User: The target is 3-hydroxyacyl-[acyl-carrier-protein] dehydratase FabZ from Rhodospirillum rubrum: MQADPQENQVRTTVDIARIIDMIPHRYPFLMVDKLIDMVRGESAIGIKNVTINEPFFQGHFPNRPVMPGVLIVEAMAQTAAVLVVETLGVRAEGKIVYFMIVENARFRKPVIPGDQLRLHVAKERHRGNVWKFRGVAKVDEVVVAEATFAAMIMDEEPQP

The starting minibinder has 93 residues: DYDDYGYTFNMRVDAFFRDGELIFRVNITLENEKEKALISAEFSLKDFGGRPILRIYVKDNFGRNYVLLIYIFLDDKGSLRYVSVLLFPDPSR

A model of the two together, with the target as the first chain:
């Protein structure tokens, strides 16, 4: 009796040059250095190397650099945006991504210079043009932040 | 012990038209076992004044101060590609 067929998944890496081509974010707002283990339409892991030179450390906090939790969520959202563009392929051109909902974001442990964030993002489902994702951020396999978030994928700007 | 964040964060951004203008409405909750803070704001693209970043100073239902940092990304034709809303505490205000 044969076990269930092993699913054959293609896992890819998305380097910074492709990320820059795929999403509009730029310095100092672009935070994702690359994606690894990307499975088209399903999941990806964004990599963010947290360094002392990050602009957000100037005010957060002068004697204790801690990455703001909301920026961890933003980095997960940028990872999801790349996954969306890769999933849609050529159909991604001209589409607009609005992140409309963040649910139950939890910031469990401080993230500091020298940490490498692994931003696990998985698509849960979509209904029409609304896509829902689960995000879990880890440093050394320890969960530091988590959230569920939803994005709307639009063909054009909303009009009157 | 690194539970110093301590809060659950929820956000919803709605978009609607008012007098022919696209308005975004932001509703945020910050919750722990003791309290639930509520923060809301509205903005439109014209509030940016041609700049990519908008700062909105807001208070929660307890009078505590925050800043919403909102940034937009436009393509080379000036069409909107992305909107992001970030909340930061502002105890200095």
């Amino acid at each position: 009796m044969q076990a269930d067929p092993q699913e054959n998944q293609v896992r890819t890496t998305v380097d910074i040059a492709r990320i820059i081509d795929m999403i509009p974010h730029r310095y100092p707002f672009l935070m994702v250095d690359k994606l690894i283990d990307m499975v088209r339409g399903e999941s990806a892991i964004g990599i963010k190397n947290v360094t002392i030179n990050e602009p957000f450390f100037q005010g957060h906090f002068p004697n204790r650099p801690v990455m703001p939790g909301v920026l961890i969520v933003e980095a997960m959202a940028q990872t999801a945006a790349v996954l969306v563009v890769e999933t849609l392929g050529v159909r991604a051109e001209g589409k607009i991504v609005y992140f409309m909902i963040v649910e139950n974001a939890r910031f469990r442990k401080p993230v500091i210079p020298g940490d490498q964030l692994r931003l696990h993002v998985a698509k849960e489902r979509h209904r029409g043009n609304v896509w829902k994702f689960r995000g879990v951020a880890k440093v050394d396999e320890v969960v530091v932040a988590e959230a569920t978030f939803a994005a709307m994928i639009m063909d054009e700007e909303p009009q009157p | 012990d690194y539970d110093d964040y301590g809060y659950t964060f929820n956000m919803r951004v709605d978009a609607f038209f008012r007098d022919g203008e696209l308005i975004f409405r932001v509703n945020i909750t910050l919750e722990n076992e003791k309290e639930k803070a509520l923060i809301s704001a509205e903005f439109s693209l014209k509030d940016f004044g041609g700049r990519p970043i908008l700062r909105i100073y807001v208070k929660d239902n307890f009078g505590r101060n925050y800043v919403l940092l909102i940034y937009i990304f436009l393509d080379d034709k000036g069409s909107l590609r992305y909107v992001s809303v970030l909340l930061f505490p502002d105890p200095s205000r």

Where does it sit?

Advisor: Binder strand 1 pairs with the target strand spanning M100 to A105. Binder strands 5 and 6 cover target P24, H25 and F29 and the helix bearing L71 and E74, while the target's tail, E157 to P160, lies alongside. All structures and outcomes here come from computation, not measurement.

User: What do F17Y, R51K and R81E do together?

Advisor: They are predicted to be harmless, and the starting design remains the parent, the best so far. Binder Y17 adds hydrogen bonds to target P158 and Q159, while E81 trades bonds to the backbone of target K95 and V97 for contact with P24. Binder position 51 has no lasting contact either way.

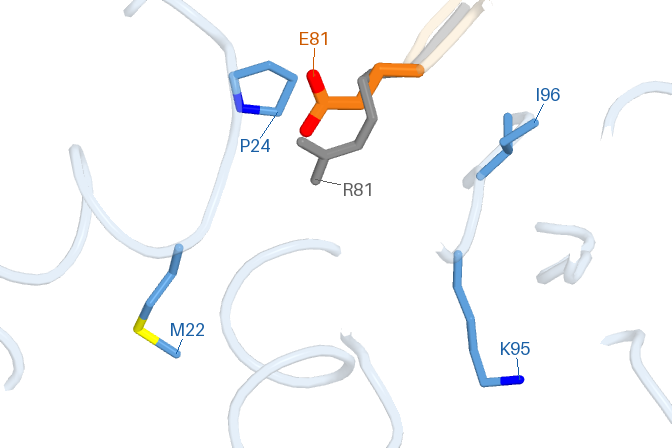
R81E near target M22, P24, K95 and I96, with the old side chain gray, the new one orange and target residues blue. Each close-up shows one of several predicted models, with close polar atoms joined by dashes; the description keeps to bonds found in a majority of the models.

User: And A15P with S79R?

Advisor: This variant outperforms in silico and becomes the parent. In strand 1, P15 rests against target P158, which alanine did not steadily reach. Loop residue R79 only grazes target G94 and E157, much as serine grazed E157. Packing between the two proline rings may explain the gain, but neither substitution is tested alone.

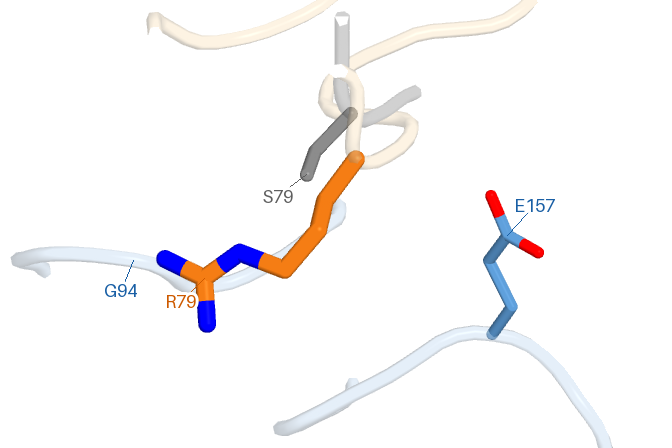
S79R beside target G94 and E157.

User: What about F17Y alone?

Advisor: Predicted binding is essentially unchanged, so F17 stays. Either ring lies along target P158 to P160. Tyrosine's hydrogen bond to the P158 backbone may simply replace bonds to water.

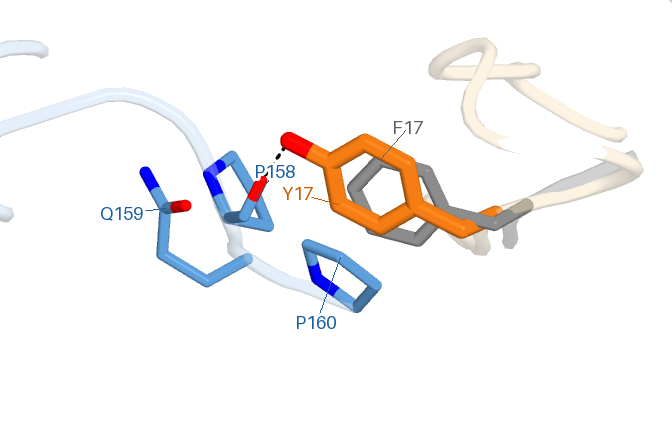
F17Y with target P158, Q159 and P160.

User: How do M11Q, V13I and Y82V fare?

Advisor: They bring a predicted gain, and all carry forward. Binder Q11 and I13 keep the backbone pairing with target V102 and M100, though with less packing. On strand 6, V82 touches target P24 and H25, where tyrosine touched H25, V97 and F99. The smaller side chain may let the sheet settle closer, as binder L69 and F73 gain contacts with target F29 and R26, but the credit belongs to the set.

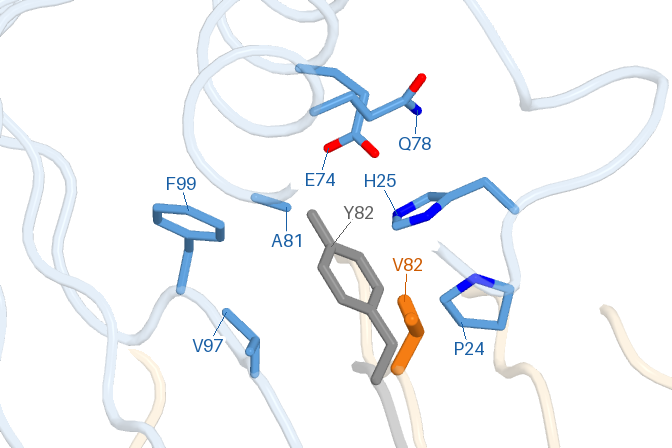
Y82V among target P24, H25, E74, V97 and F99.

User: What happens with F17I and F73Y?

Advisor: The pair is neutral in silico and is not kept. Binder I17 gives up target P158 but holds Q159 and P160. On strand 5, Y73 exchanges contact with target F29 for a hydrogen bond to the R26 backbone.

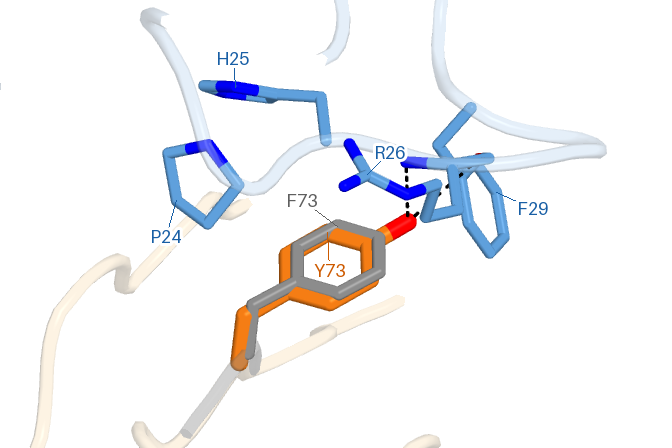
F73Y with target P24, H25, R26 and F29.

User: And N10F, I13K and L80M?

Advisor: The predicted loss is large, and the parent stands. In the parent, binder N10, I13 and L80 hydrogen-bond to target N104, M100 and E157, respectively. The variant cannot be placed reliably, so its contacts are unknown. Disturbed pairing along strand 1 is plausible, but no single substitution can be blamed.

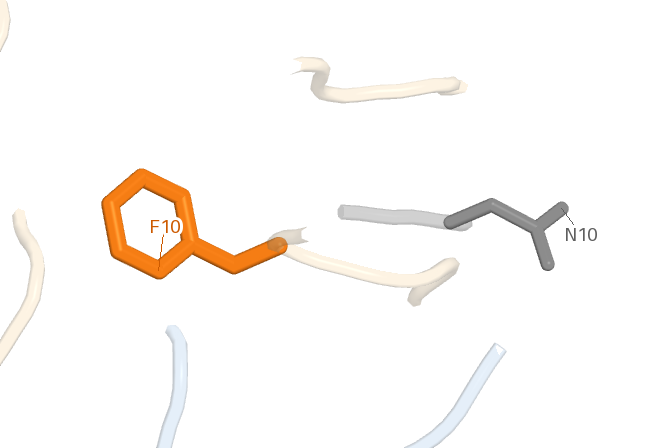
N10F, with the old binder laid onto the new pose and no target residue close enough to draw.

User: What does Y71D do?

Advisor: It is predicted to bind more weakly and is dropped. On strand 5, Y71 touches target H25 and F29 and hydrogen-bonds to E74; aspartate keeps only F29. The backbone bond from binder I13 to target M100 also goes. A carboxylate is probably unwelcome between an aromatic ring and an acidic side chain.

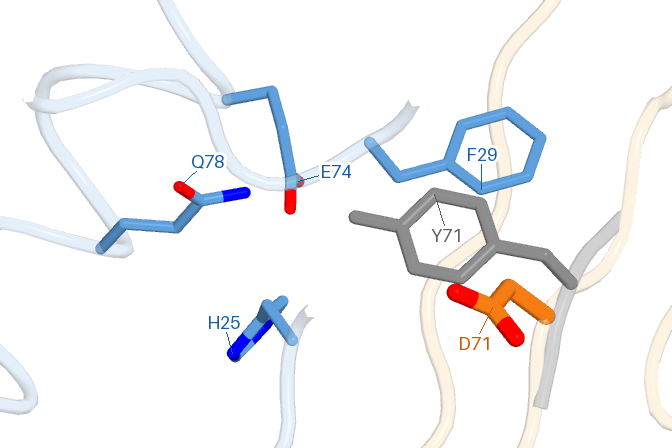
Y71D near target H25, F29, E74 and Q78.

User: And F73D?

Advisor: This substitution is predicted to be harmless, though not adopted. Phenylalanine spans target P24, H25, R26 and F29, whereas aspartate reaches only P24. Contacts at the binder's N-terminus also shift, without clearly explaining the tolerance.

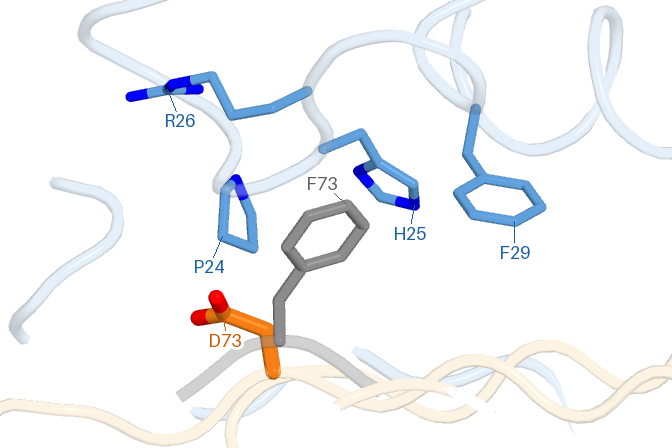
F73D beside target P24, H25, R26 and F29.

User: How about F9Y, Y71L and L80H?

Advisor: The variant ties in silico, leaving the parent in place. Binder Y9 keeps the strand pairing but loses target V70 and F107, and H80 hydrogen-bonds to target E157, as leucine's backbone did. Binder L71, like aspartate, retains only target F29, suggesting that aspartate's charge mattered more than the missing hydrogen bond.

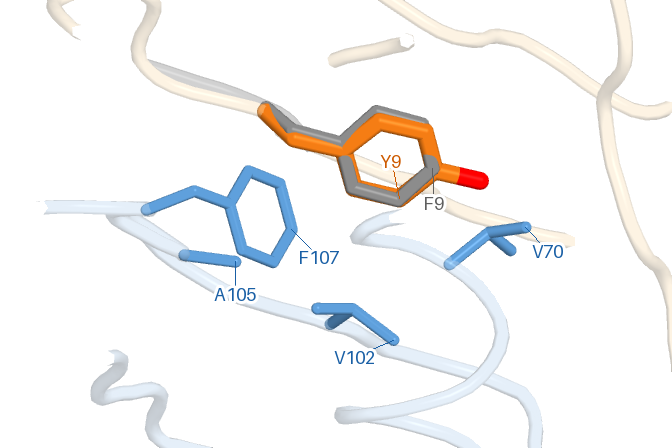
F9Y among target V70, V102, A105 and F107.

User: What comes of I53D, G78H and R81M?

Advisor: Together they are predicted to be harmful, and none is kept. On strand 4, D53 loses isoleucine's contact with target F29. Binder H78 gains a backbone bond to target G94, and M81 leaves target P24 for I96, with backbone bonds to K95 and V97. Replacing a hydrophobic contact with a charge may outweigh these additions, although I53D is not isolated.

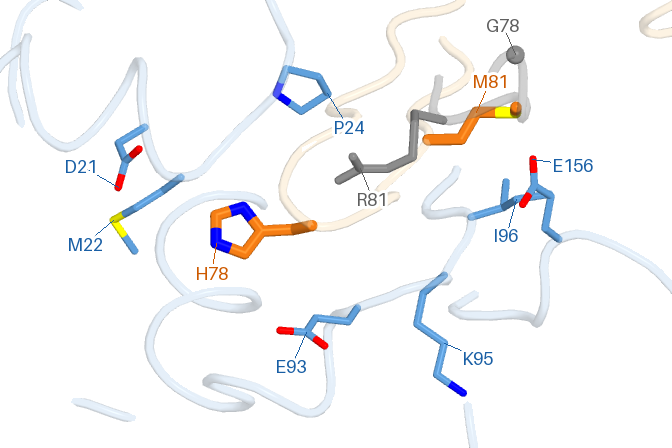
R81M and G78H near target P24, E93, K95 and I96.

User: And I13V with F17Y?

Advisor: There is no clear predicted change, so the parent stays. Valine preserves isoleucine's backbone bond to target M100, consistent with both β-branched residues suiting a strand. Binder Y17 again bonds to the backbone of target P158.

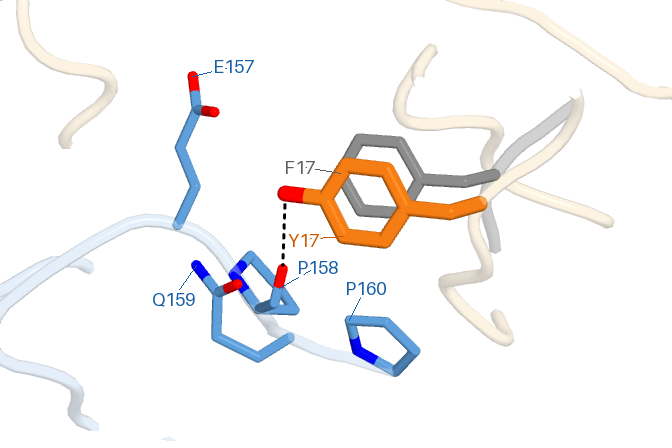
F17Y alongside target E157 to P160.

User: What about R81Y and L86W?

Advisor: This pair underperforms in silico and is set aside. Binder Y81 keeps target P24 and adds a backbone bond to V97. Further along strand 6, W86 keeps target L71 but trades E74 for F29. Strand 1 loses backbone bonds to target M100 and N104, so the bulky rings may push the binder out of position.

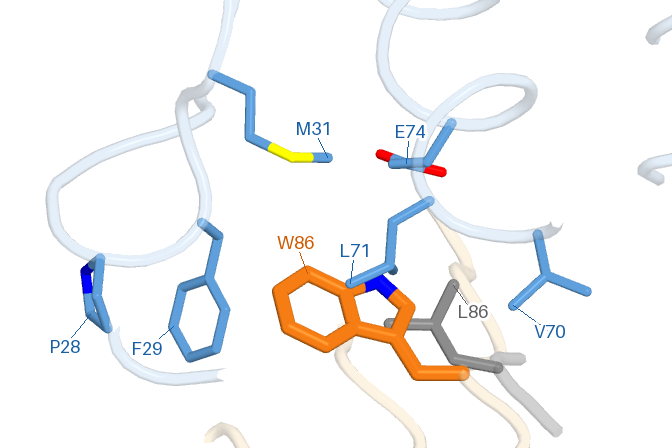
L86W among target F29, V70, L71 and E74.

User: And F17Y with L86F?

Advisor: These are predicted to be harmless, but do not replace the parent. Binder F86 keeps target L71 and E74 and adds F29 and V70, while Y17 retains only target P160. A single ring apparently fits against the helix.

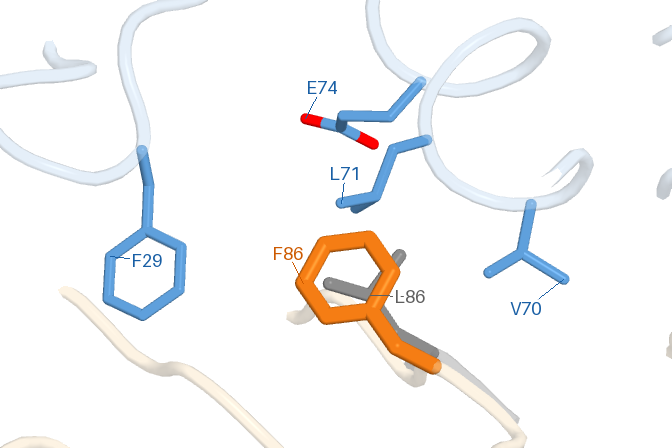
L86F with target F29, V70, L71 and E74.

User: How do F9L and R12D compare?

Advisor: They come out about level in silico, and neither is kept. Binder L9 loses target V70 and F107 but preserves the backbone pairing and packing against V102 and A105. Binder D12 only brushes target I101, where arginine rested. The backbone pairing may matter more here than side-chain size.

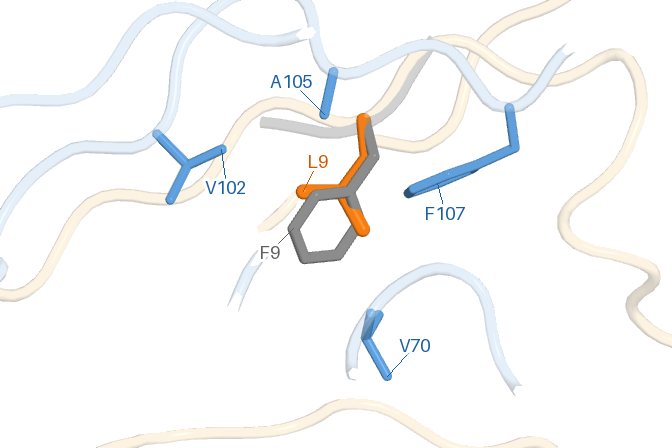
F9L near target V70, V102, A105 and F107.

User: What does R81I do?

Advisor: It is predicted to bind more tightly and becomes the parent. Isoleucine keeps arginine's contact with target P24 and adds I96. Nearby, binder R79 now lies against target I96 and hydrogen-bonds to the backbones of G94 and D155. A compact hydrophobic residue probably suits this nonpolar spot and helps seat the loop. Methionine also reached I96, but its companion substitutions may have masked any benefit.

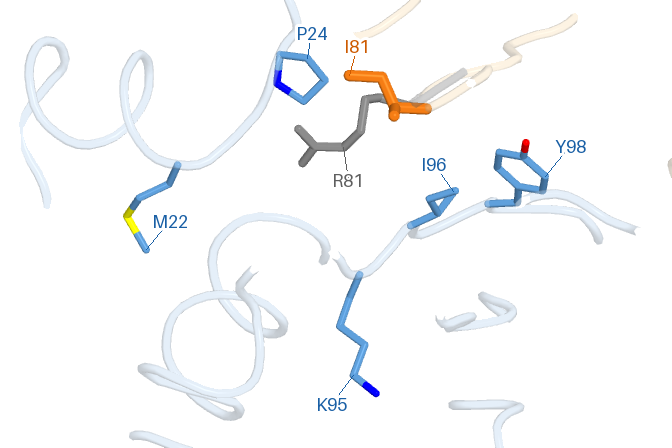
R81I among target M22, P24, K95, I96 and Y98.

User: And V82T?

Advisor: The prediction is neutral, so V82 remains. Valine sits against target P24 and H25, which threonine only skims, along with V97 and Y98. Their similar shape may make the hydroxyl tolerable.

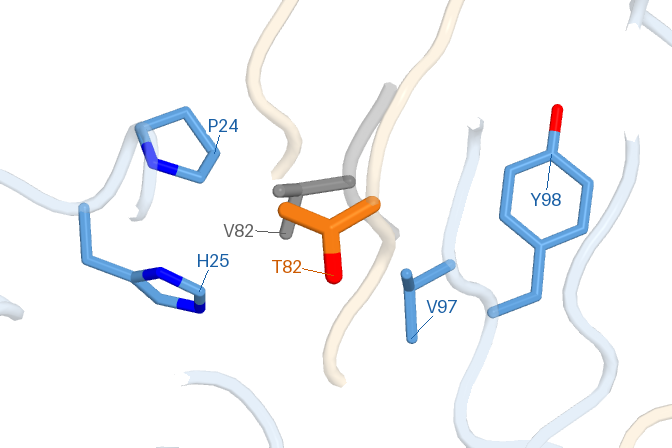
V82T beside target P24, H25, V97 and Y98.

User: Which design is best overall?

Advisor: The one carrying M11Q, V13I, A15P, S79R, R81I and Y82V, which far outperforms the start in silico and has a confidently modelled interface: DYDDYGYTFNQRIDPFFRDGELIFRVNITLENEKEKALISAEFSLKDFGGRPILRIYVKDNFGRNYVLLIYIFLDDKGRLIVVSVLLFPDPSR

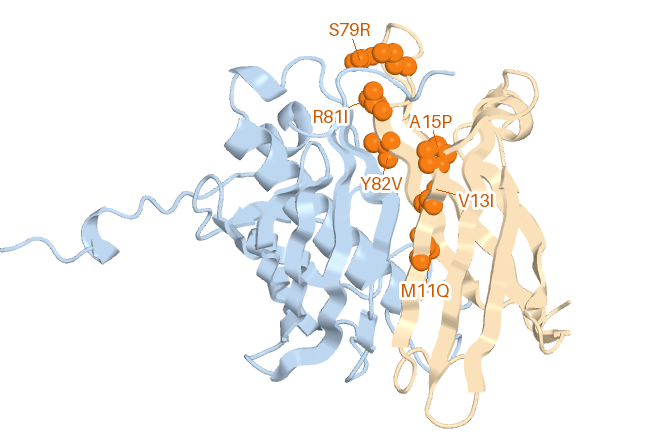
The whole final complex, with the target pale blue, the binder pale orange and side chains that differ from the start as orange spheres.

User: What does this target want from a binder?

Advisor: The predictions favor a strand, binder positions 9 to 13, paired with target M100 to A105, with a sizeable hydrophobic residue at 9 and valine or isoleucine at 13. Binder P15 and F17 meet the target's proline-rich tail, where added hydrogen bonds bring no evident benefit.

They also favor isoleucine at binder position 81, between target P24 and I96, with R79 nearby and a small branched residue at 82. Tyrosine or leucine at 71 covers target F29, while leucine or phenylalanine at 86 joins binder F88 against the target helix.

They disfavor aspartate at 71, although 73 tolerates it. Aspartate at 53, tryptophan at 86, and phenylalanine at 10 with lysine at 13 also look worth avoiding, though each appears only alongside other substitutions.